The target was the bacterial plasmid stabilization system protein ParE.

Target sequence: MPVAQKDMLEIVRYISKTLNNSDAADRLATELIVAAESVLPFPYASPVYTSVRPLKHEYRKQFVQNYIMFYWVDEKKKRVTIARVVYAKSDYKQLLE

Starting nanobody, numbered sequentially rather than by an antibody scheme: EVQLVESGGGLVQPGGSLRLSCAASGFTFSTYAMAWYRQAPGKGRELVAFITRYNVTVYADSVKGRFTISRDNAKNTLYLQMNSLRPEDTAVYYCAAADVSGLEYLEFKHWGQGTLVTVSS

Predicted structure:
Amino acid sequence: MPVAQKDMLEIVRYISKTLNNSDAADRLATELIVAAESVLPFPYASPVYTSVRPLKHEYRKQFVQNYIMFYWVDEKKKRVTIARVVYAKSDYKQLLE
Amino acid sequence: EVQLVESGGGLVQPGGSLRLSCAASGFTFSTYAMAWYRQAPGKGRELVAFITRYNVTVYADSVKGRFTISRDNAKNTLYLQMNSLRPEDTAVYYCAAADVSGLEYLEFKHWGQGTLVTVSS
Repeated sequence: MPVAQKDMLEIVRYISKTLNNSDAADRLATELIVAAESVLPFPYASPVYTSVRPLKHEYRKQFVQNYIMFYWVDEKKKRVTIARVVYAKSDYKQLLE
Repeated sequence: EVQLVESGGGLVQPGGSLRLSCAASGFTFSTYAMAWYRQAPGKGRELVAFITRYNVTVYADSVKGRFTISRDNAKNTLYLQMNSLRPEDTAVYYCAAADVSGLEYLEFKHWGQGTLVTVSS
């Protein structure tokens, strides 16, 4: 399972089961999917994530509610890679390669 | 075998209208995000309109208010209604499909051969 897909599933399960709010979980799941798809036509619209730690890719970040979707653009393959989806207030900096 | 076949292009006067269709086969249409791109002579290919699996739409600024993208999942068909056409809309228009079911790698995997739209007096 891709890491970003696992991230999304864990978020949705947390809201649905731990917070007992399946309506909010369903809405967030749809918003995350739409946000991911919508990166593709304008992949450079979101700001570059600035890191003091060297990273393998030039990550860009897009907020979806209280979550950050990190992605990068492979220009040679004309592909967008969705790398991670994380809670904005989490210690996510070490999750990026 | 995946196929995307565009139709509806032609010669039209400025201010006119055209409706493009893209018939899709060989994949589960409803699980794909779809787009129209265009390429004018000597220019790069540019986005015209994009539609998600959930019918959320995105348009290039140059076509907002004049073009409408839509999809009919029952007929496996993508549409572009083009109104108030201008000479600068002259281009080959391409249908494109992106498999977004996985969310790891997003790319337009399938492209049609295009349909020519010429807007000229």

All structures and outcomes described here were computed predictions, and none was measured in an experiment.

Given the substitution G102→E in the binder's CDR3, the first mutant was expected to roughly equal the starting design in binding ParE. The glycine had only grazed target Q5, and the glutamate did little more, brushing target P2 and Q5. The position appeared too peripheral for the added charge to matter, and the starting sequence remained the working design.

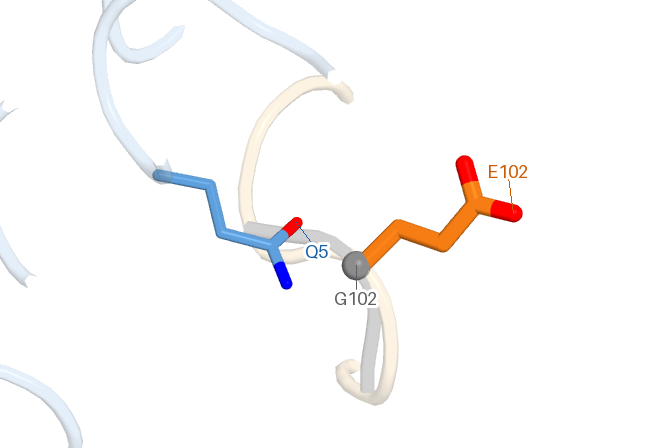
G102→E beside target Q5, with the old side chain in gray, the new one in orange and target residues in blue. Here and below, any dashes link polar atoms that lie close in one sampled model; the discussion ignores those that don't recur across predictions.

The CDR3 pair Y105→F and F108→T would, by prediction, make binding weaker. F108 had rested against target L40, whereas threonine found no stable partner. Y105 had lain on target R79 and T81; in a shifted pose, F105 met target V73, E75, K78 and R79 and formed a main-chain hydrogen bond with K78. Binder T52 and R53 also lost contacts with target E37. Neither substitution could be blamed individually, and both were dropped.

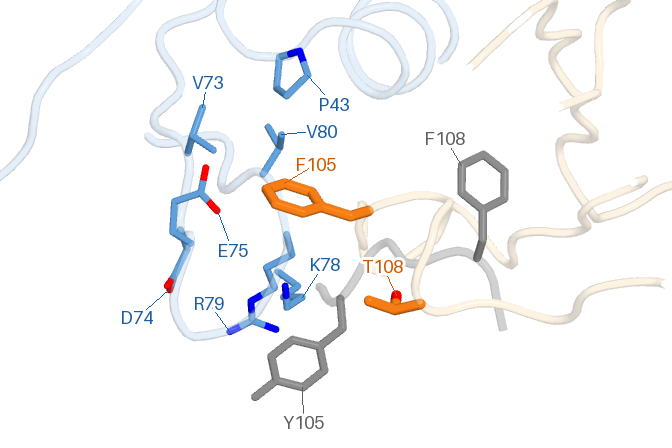
Y105→F and F108→T near target V73, E75, K78 and R79, with the old binder laid onto the new pose.

Once Y54→F was introduced in CDR2, the modelled binder held the target about as before. Both rings covered T30, I33 and V34 on a target helix, which suggested that the tyrosine hydroxyl added little to this largely nonpolar contact. Y54 was retained.

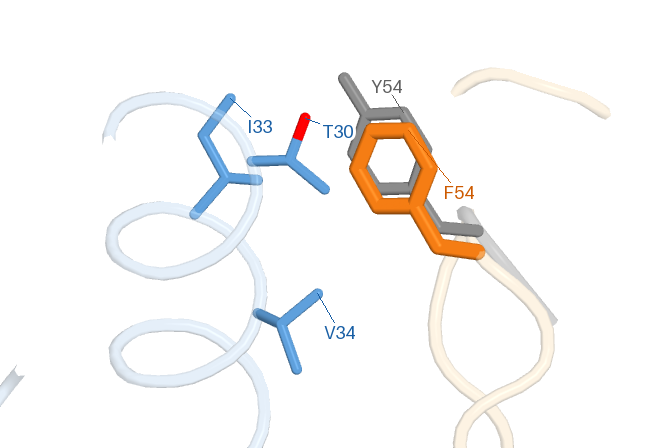
Y54→F against target T30, I33 and V34.

With L106→T in CDR3, the mutant was expected to fall short of the working design. Leucine had sat among target A36, L40 and I82 while its backbone hydrogen-bonded to that of target V80. Threonine made only glancing contacts and lost this bond, and binder E104 lost its own main-chain bond to target I82. A polar hydroxyl probably suited the hydrophobic site poorly and unsettled the pairing of CDR3 with the target strand. The substitution was not kept.

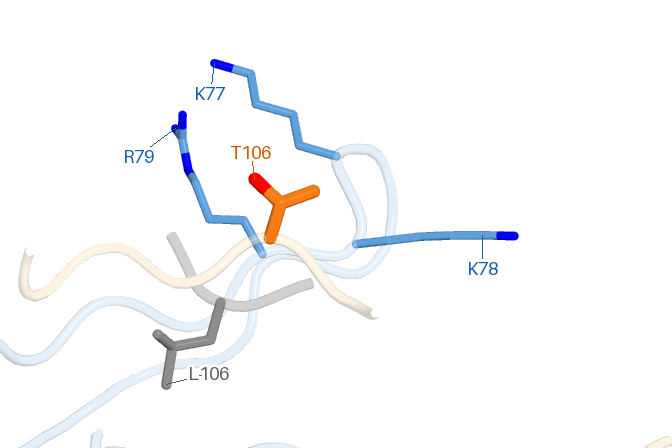
L106→T near target K77, K78 and R79, with the old binder superposed on the new pose.

Combining A33→R in CDR1 with R53→V in CDR2 was predicted to make binding much weaker. R53 had engaged target E37 through packing, a salt bridge and a backbone hydrogen bond, while binder A33 lay just within reach of the same glutamate. The mutant could not be placed reliably on the target and was discarded. Loss of the salt bridge or crowding by the new arginine might have been responsible, but the two effects were not separated.

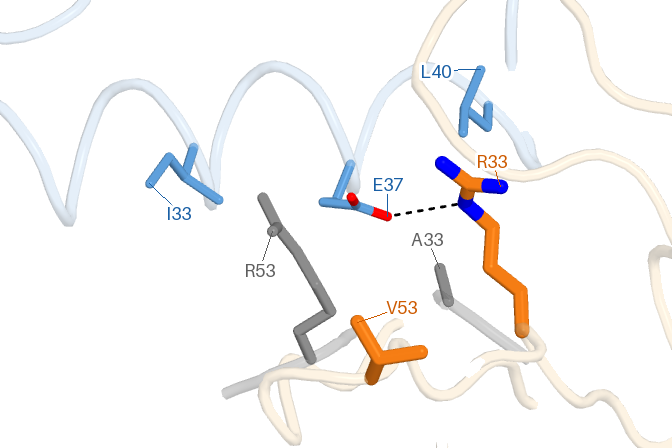
A33→R and R53→V with target I33, E37 and L40.

When F108→D was made in CDR3, the binder was computed to hold the target far more loosely. The phenyl ring had leaned on target L40, and with aspartate no dependable binding arrangement emerged. A carboxylate is costly to remove from water and offers little to a leucine, so the site seemed to call for a nonpolar side chain. F108 stayed.

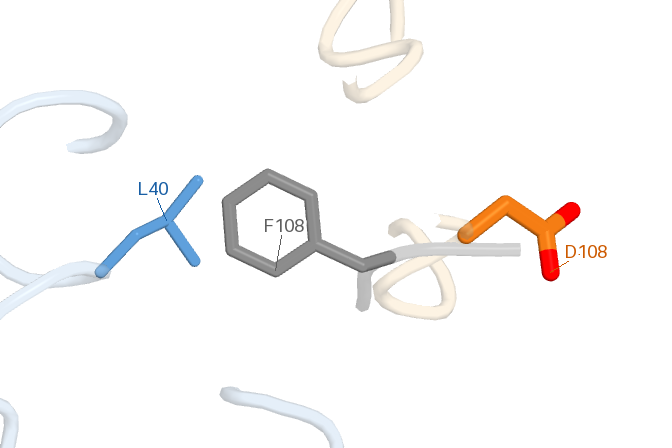
F108→D beside target L40.

Given E104→M and E107→K in CDR3, the mutant was expected to match the working design. Methionine preserved both the contact with target P2 and the main-chain bond to target I82. Lysine at 107 gave up the salt bridge to target R79, but still lay against that residue and added a hydrogen bond to the backbone of target K77. The salt bridge thus appeared replaceable, although the pair was not carried forward.

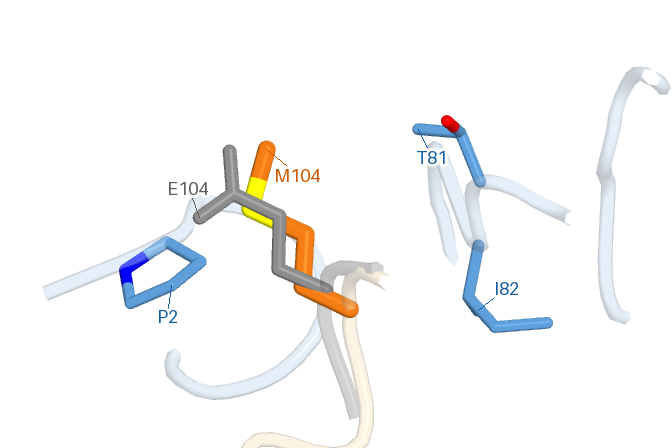
E104→M with target P2, T81 and I82.

A different pair at these positions, E104→K and E107→Q, would on prediction make binding stronger, and this mutant became the working design. K104 kept the interactions with target P2 and I82. Q107 remained against target R79, exchanging the salt bridge for a hydrogen bond to the target K77 backbone. These were the same contacts as in the preceding mutant, so they did not explain the gain, and neither substitution could take the credit alone.

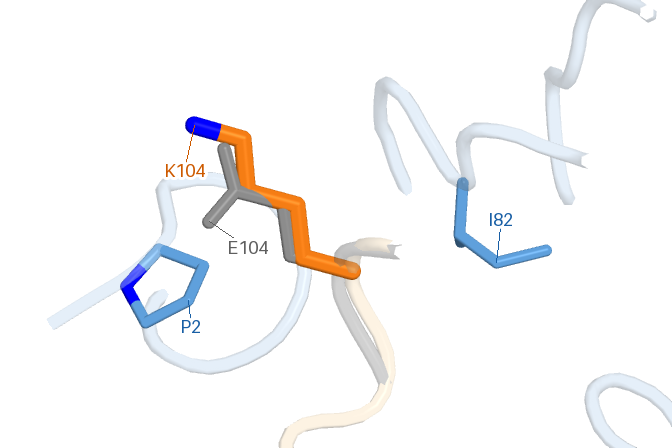
E104→K with target P2 and I82.

Once K104→S was in place, the predicted binding was essentially unchanged. Serine touched target P2 and paired with the backbone of target I82 just as lysine had. Neither a long side chain nor a positive charge seemed necessary here, as might be expected of a bond made through the main chain. The working design kept K104.

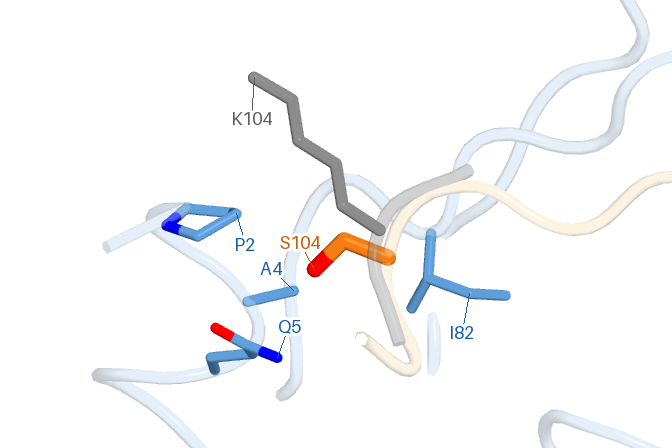
K104→S among target P2, A4, Q5 and I82.

Given L106→A, the mutant was expected to surpass the working design in binding, and the substitution was carried forward. Alanine no longer reached target A36 or I82, but retained the contact with L40 and the main-chain bond to V80. Elsewhere, binder A33 settled against target E37, binder R53 reached target I33, and binder L103 exchanged target I33 for Q5. A small residue that was still nonpolar, unlike threonine, may have let the surrounding loops seat better without disturbing the strand pairing.

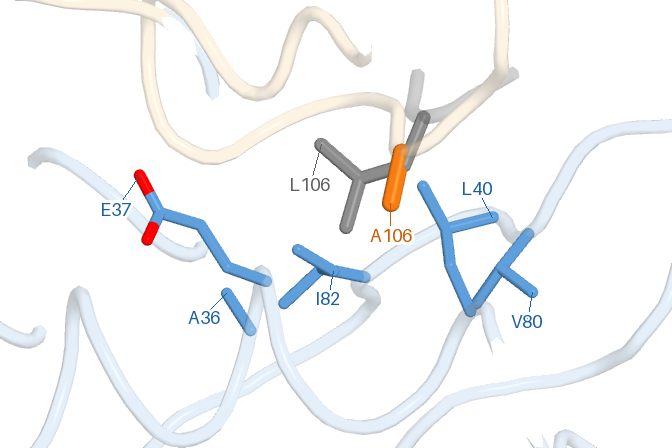
L106→A with target A36, L40, V80 and I82.

According to the prediction, L103→I in CDR3 would make binding weaker. Both isomers contacted target A4, Q5, M8 and I82, so the partners alone did not account for the loss. Isoleucine branches closer to the backbone and may have fitted this mostly hydrophobic patch less comfortably. Leucine was retained.

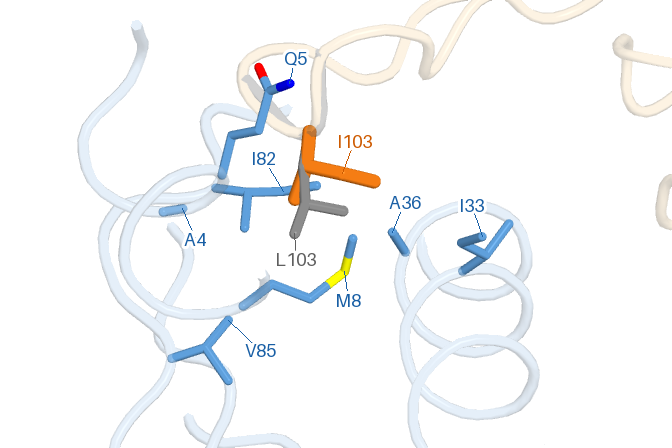
L103→I among target A4, Q5, M8 and I82.

With L103→S at the same position, the modelled binder bound much more loosely. Serine gave up the leucine's packing against target A4, Q5, M8 and I82, and instead touched target P2 and bonded to the I82 backbone. Binder Y105 also lost a hydrogen bond to target R79. The new main-chain bond apparently could not compensate for the loss of a well-fitted hydrophobic side chain, and the mutant was set aside.

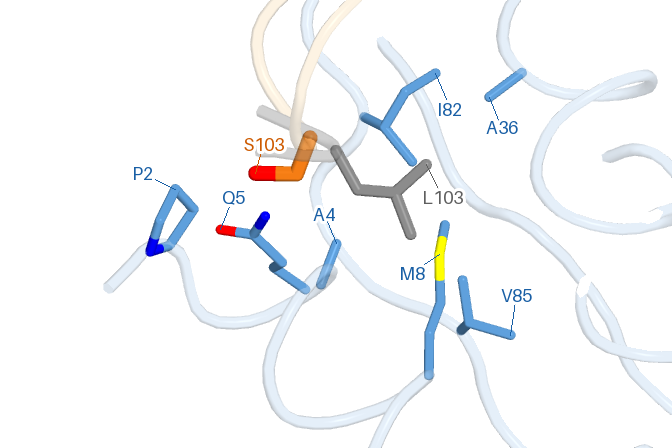
L103→S with target P2, A4, Q5, M8 and I82.

Given K104→E, which restored the starting residue, the mutant was expected to fall far short of the working design. Glutamate left target P2 for T81, and the main-chain bond to target I82 passed to binder L103. Binder Y105 moved onto target A36 and L40, as though CDR3 had slipped along the strand. Since serine had been tolerated, the negative charge was a likelier cause than the loss of lysine. E104 had held the usual pairing in the starting design, however, so its effect probably depended on the rest of the loop. K104 was kept.

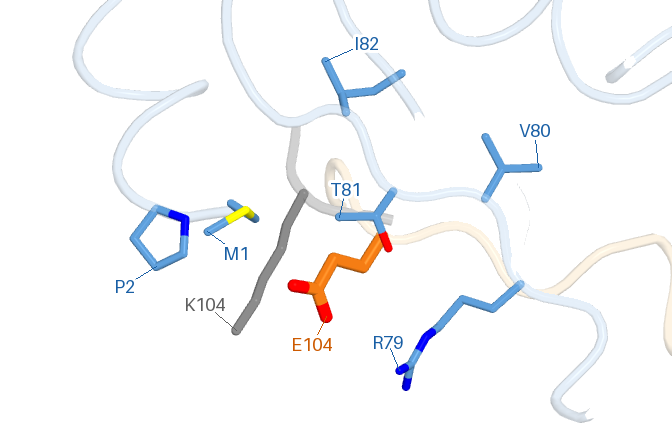
K104→E with target P2, R79, T81 and I82.

Pairing F50→G in CDR2 with K104→E was predicted to make binding far weaker than in the working design. F50 had covered target E37, S38 and P41, whereas glycine scarcely reached target F42. The binder took up a different pose, in which E104 formed a salt bridge with target R79 in place of the interactions with P2 and I82. Because K104→E had been very damaging alone, the cost of removing the ring could not be judged. Neither change was retained.

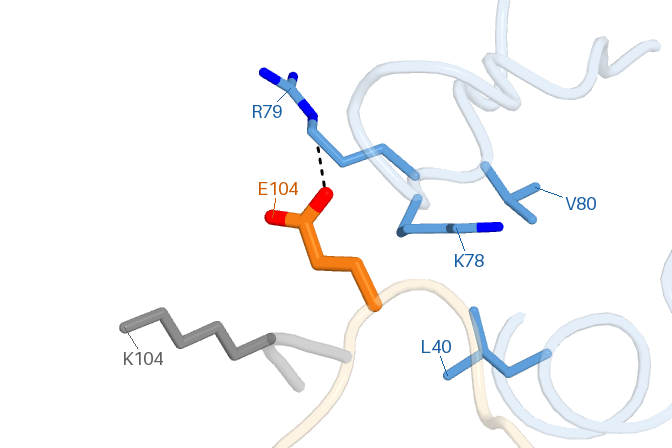
K104→E near target L40, K78, R79 and V80, with the old binder laid onto the new pose.

Once V100→Y was introduced in CDR3, the computed hold on the target was much looser. Valine had fitted against A36 and E37 of the target helix. Tyrosine kept only the E37 contact, and binder L103 came away from target I82. The ring was probably too bulky for a site suited to a compact side chain, and V100 stayed.

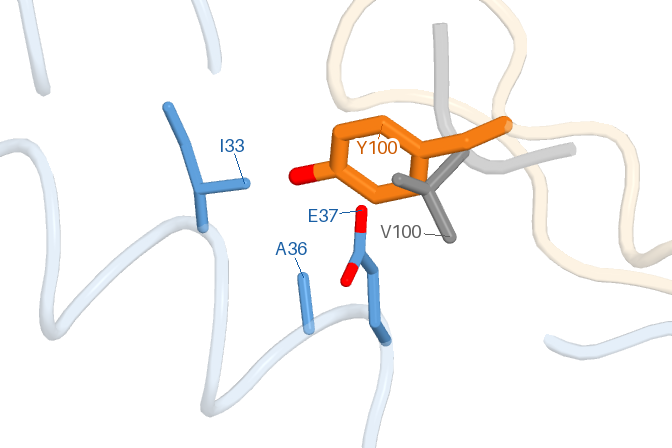
V100→Y against target I33, A36 and E37.

With L103→W and A106→D together, the mutant was expected to bind far less well than the working design. Tryptophan kept the leucine's partners, added target P2 and A36, and bonded to the backbone of target I82. Aspartate abandoned target L40 and the V80 backbone bond for a salt bridge with target R79, while binder K104 and Y105 changed partners. A charge at the nonpolar 106 site may have displaced the loop, though the bulk of tryptophan could also have done so. The pair was rejected.

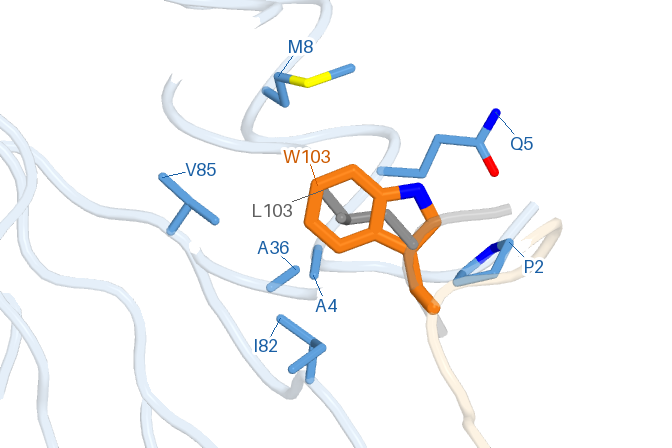
L103→W among target P2, A4, Q5, M8, A36 and I82.

The CDR2 substitution Y54→Q would, as modelled, make binding weaker. Glutamine still reached target T30 and V34 but lost the tyrosine's contact with target I33. Taken with the tolerance of phenylalanine, this suggested that a broad aromatic face served this stretch of helix better than a flexible amide. Y54 remained.

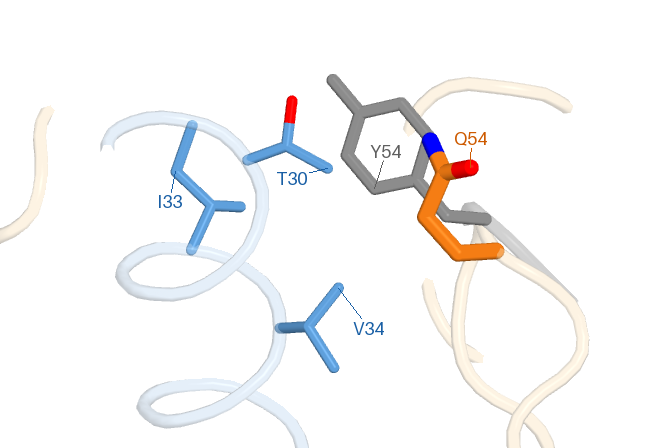
Y54→Q against target T30, I33 and V34.

Once Y32→N was made in CDR1, the binder was predicted to bind more tightly, and the mutant became the working design. Tyrosine had made no lasting contact with the target, and asparagine only skimmed target E37, so the benefit was probably indirect. The neighbouring binder residue A33 gained a backbone hydrogen bond to E37, as binder R53 lost its own and binder T52 drew away. Binder R53 also moved from target I33 to V34, and binder V100 picked up target I33.

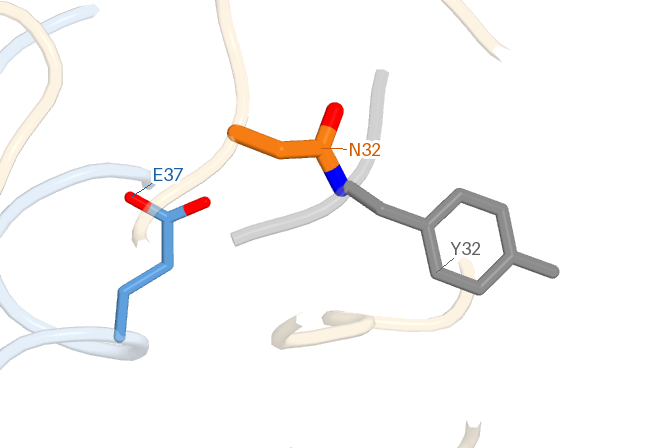
Y32→N beside target E37.

Given A98→V and A106→V in CDR3, the mutant was expected to bind about as well as the working design. V98 added target L40 to the alanine's contact with E37. V106 kept target L40 and the V80 backbone bond while extending to target A36 and I82, but binder V100 lost its contact with A36. The extra packing brought no evident net benefit, and both alanines were retained.

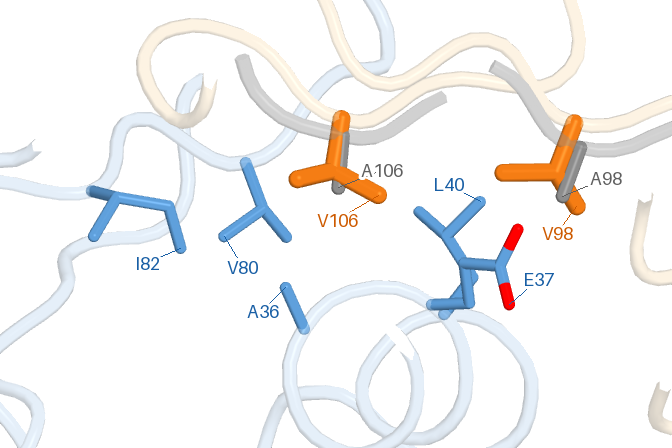
A106→V and A98→V with target A36, E37, L40, V80 and I82.

The best design overall therefore carried Y32→N, E104→K, L106→A and E107→Q. It was predicted to bind far better than the starting nanobody, through a confidently modelled interface.

Final sequence: EVQLVESGGGLVQPGGSLRLSCAASGFTFSTNAMAWYRQAPGKGRELVAFITRYNVTVYADSVKGRFTISRDNAKNTLYLQMNSLRPEDTAVYYCAAADVSGLKYAQFKHWGQGTLVTVSS

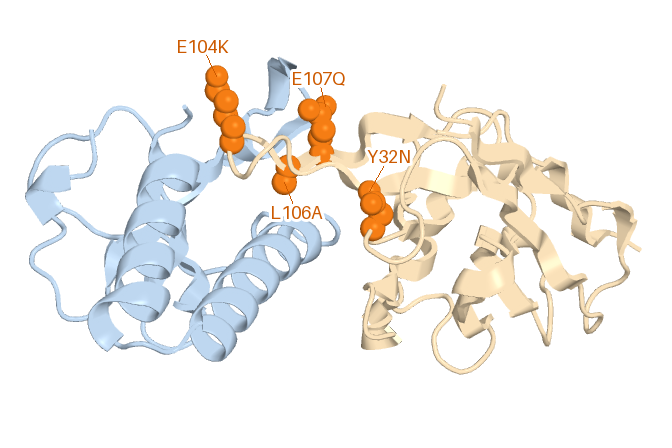
The final complex, with the target in pale blue, the binder in pale orange and the side chains that differ from the start as orange spheres.

Taken together, the predictions favored a binder whose CDR3 paired with a ParE strand, through main-chain bonds from binder positions 104 and 106 to target I82 and V80. Lysine or serine served at 104, and a small nonpolar residue suited 106. On either side, the preferred residues were leucine at 103, against target A4, Q5 and M8, and phenylalanine at 108, against target L40, while binder Y105 and Q107 lay along target R79. On the helix bearing target E37, the predictions favored a compact valine at binder position 100 and an aromatic ring at 54, with asparagine at 32 accompanying a backbone bond from binder A33 to E37. Binder L47, F50 and V58 covered the adjoining target P41 and F42, although none was varied alone.

The predictions disfavored acidic residues at binder positions 104 and 108, polar ones at 54, 103 and 106, a bulky ring at 100, and even the leucine isomer at 103. New salt bridges to target R79 did not rescue mutants in which the strand pairing had been disturbed, so preserving that pairing and the fit of the nonpolar side chains around it appeared to matter more than adding contacts.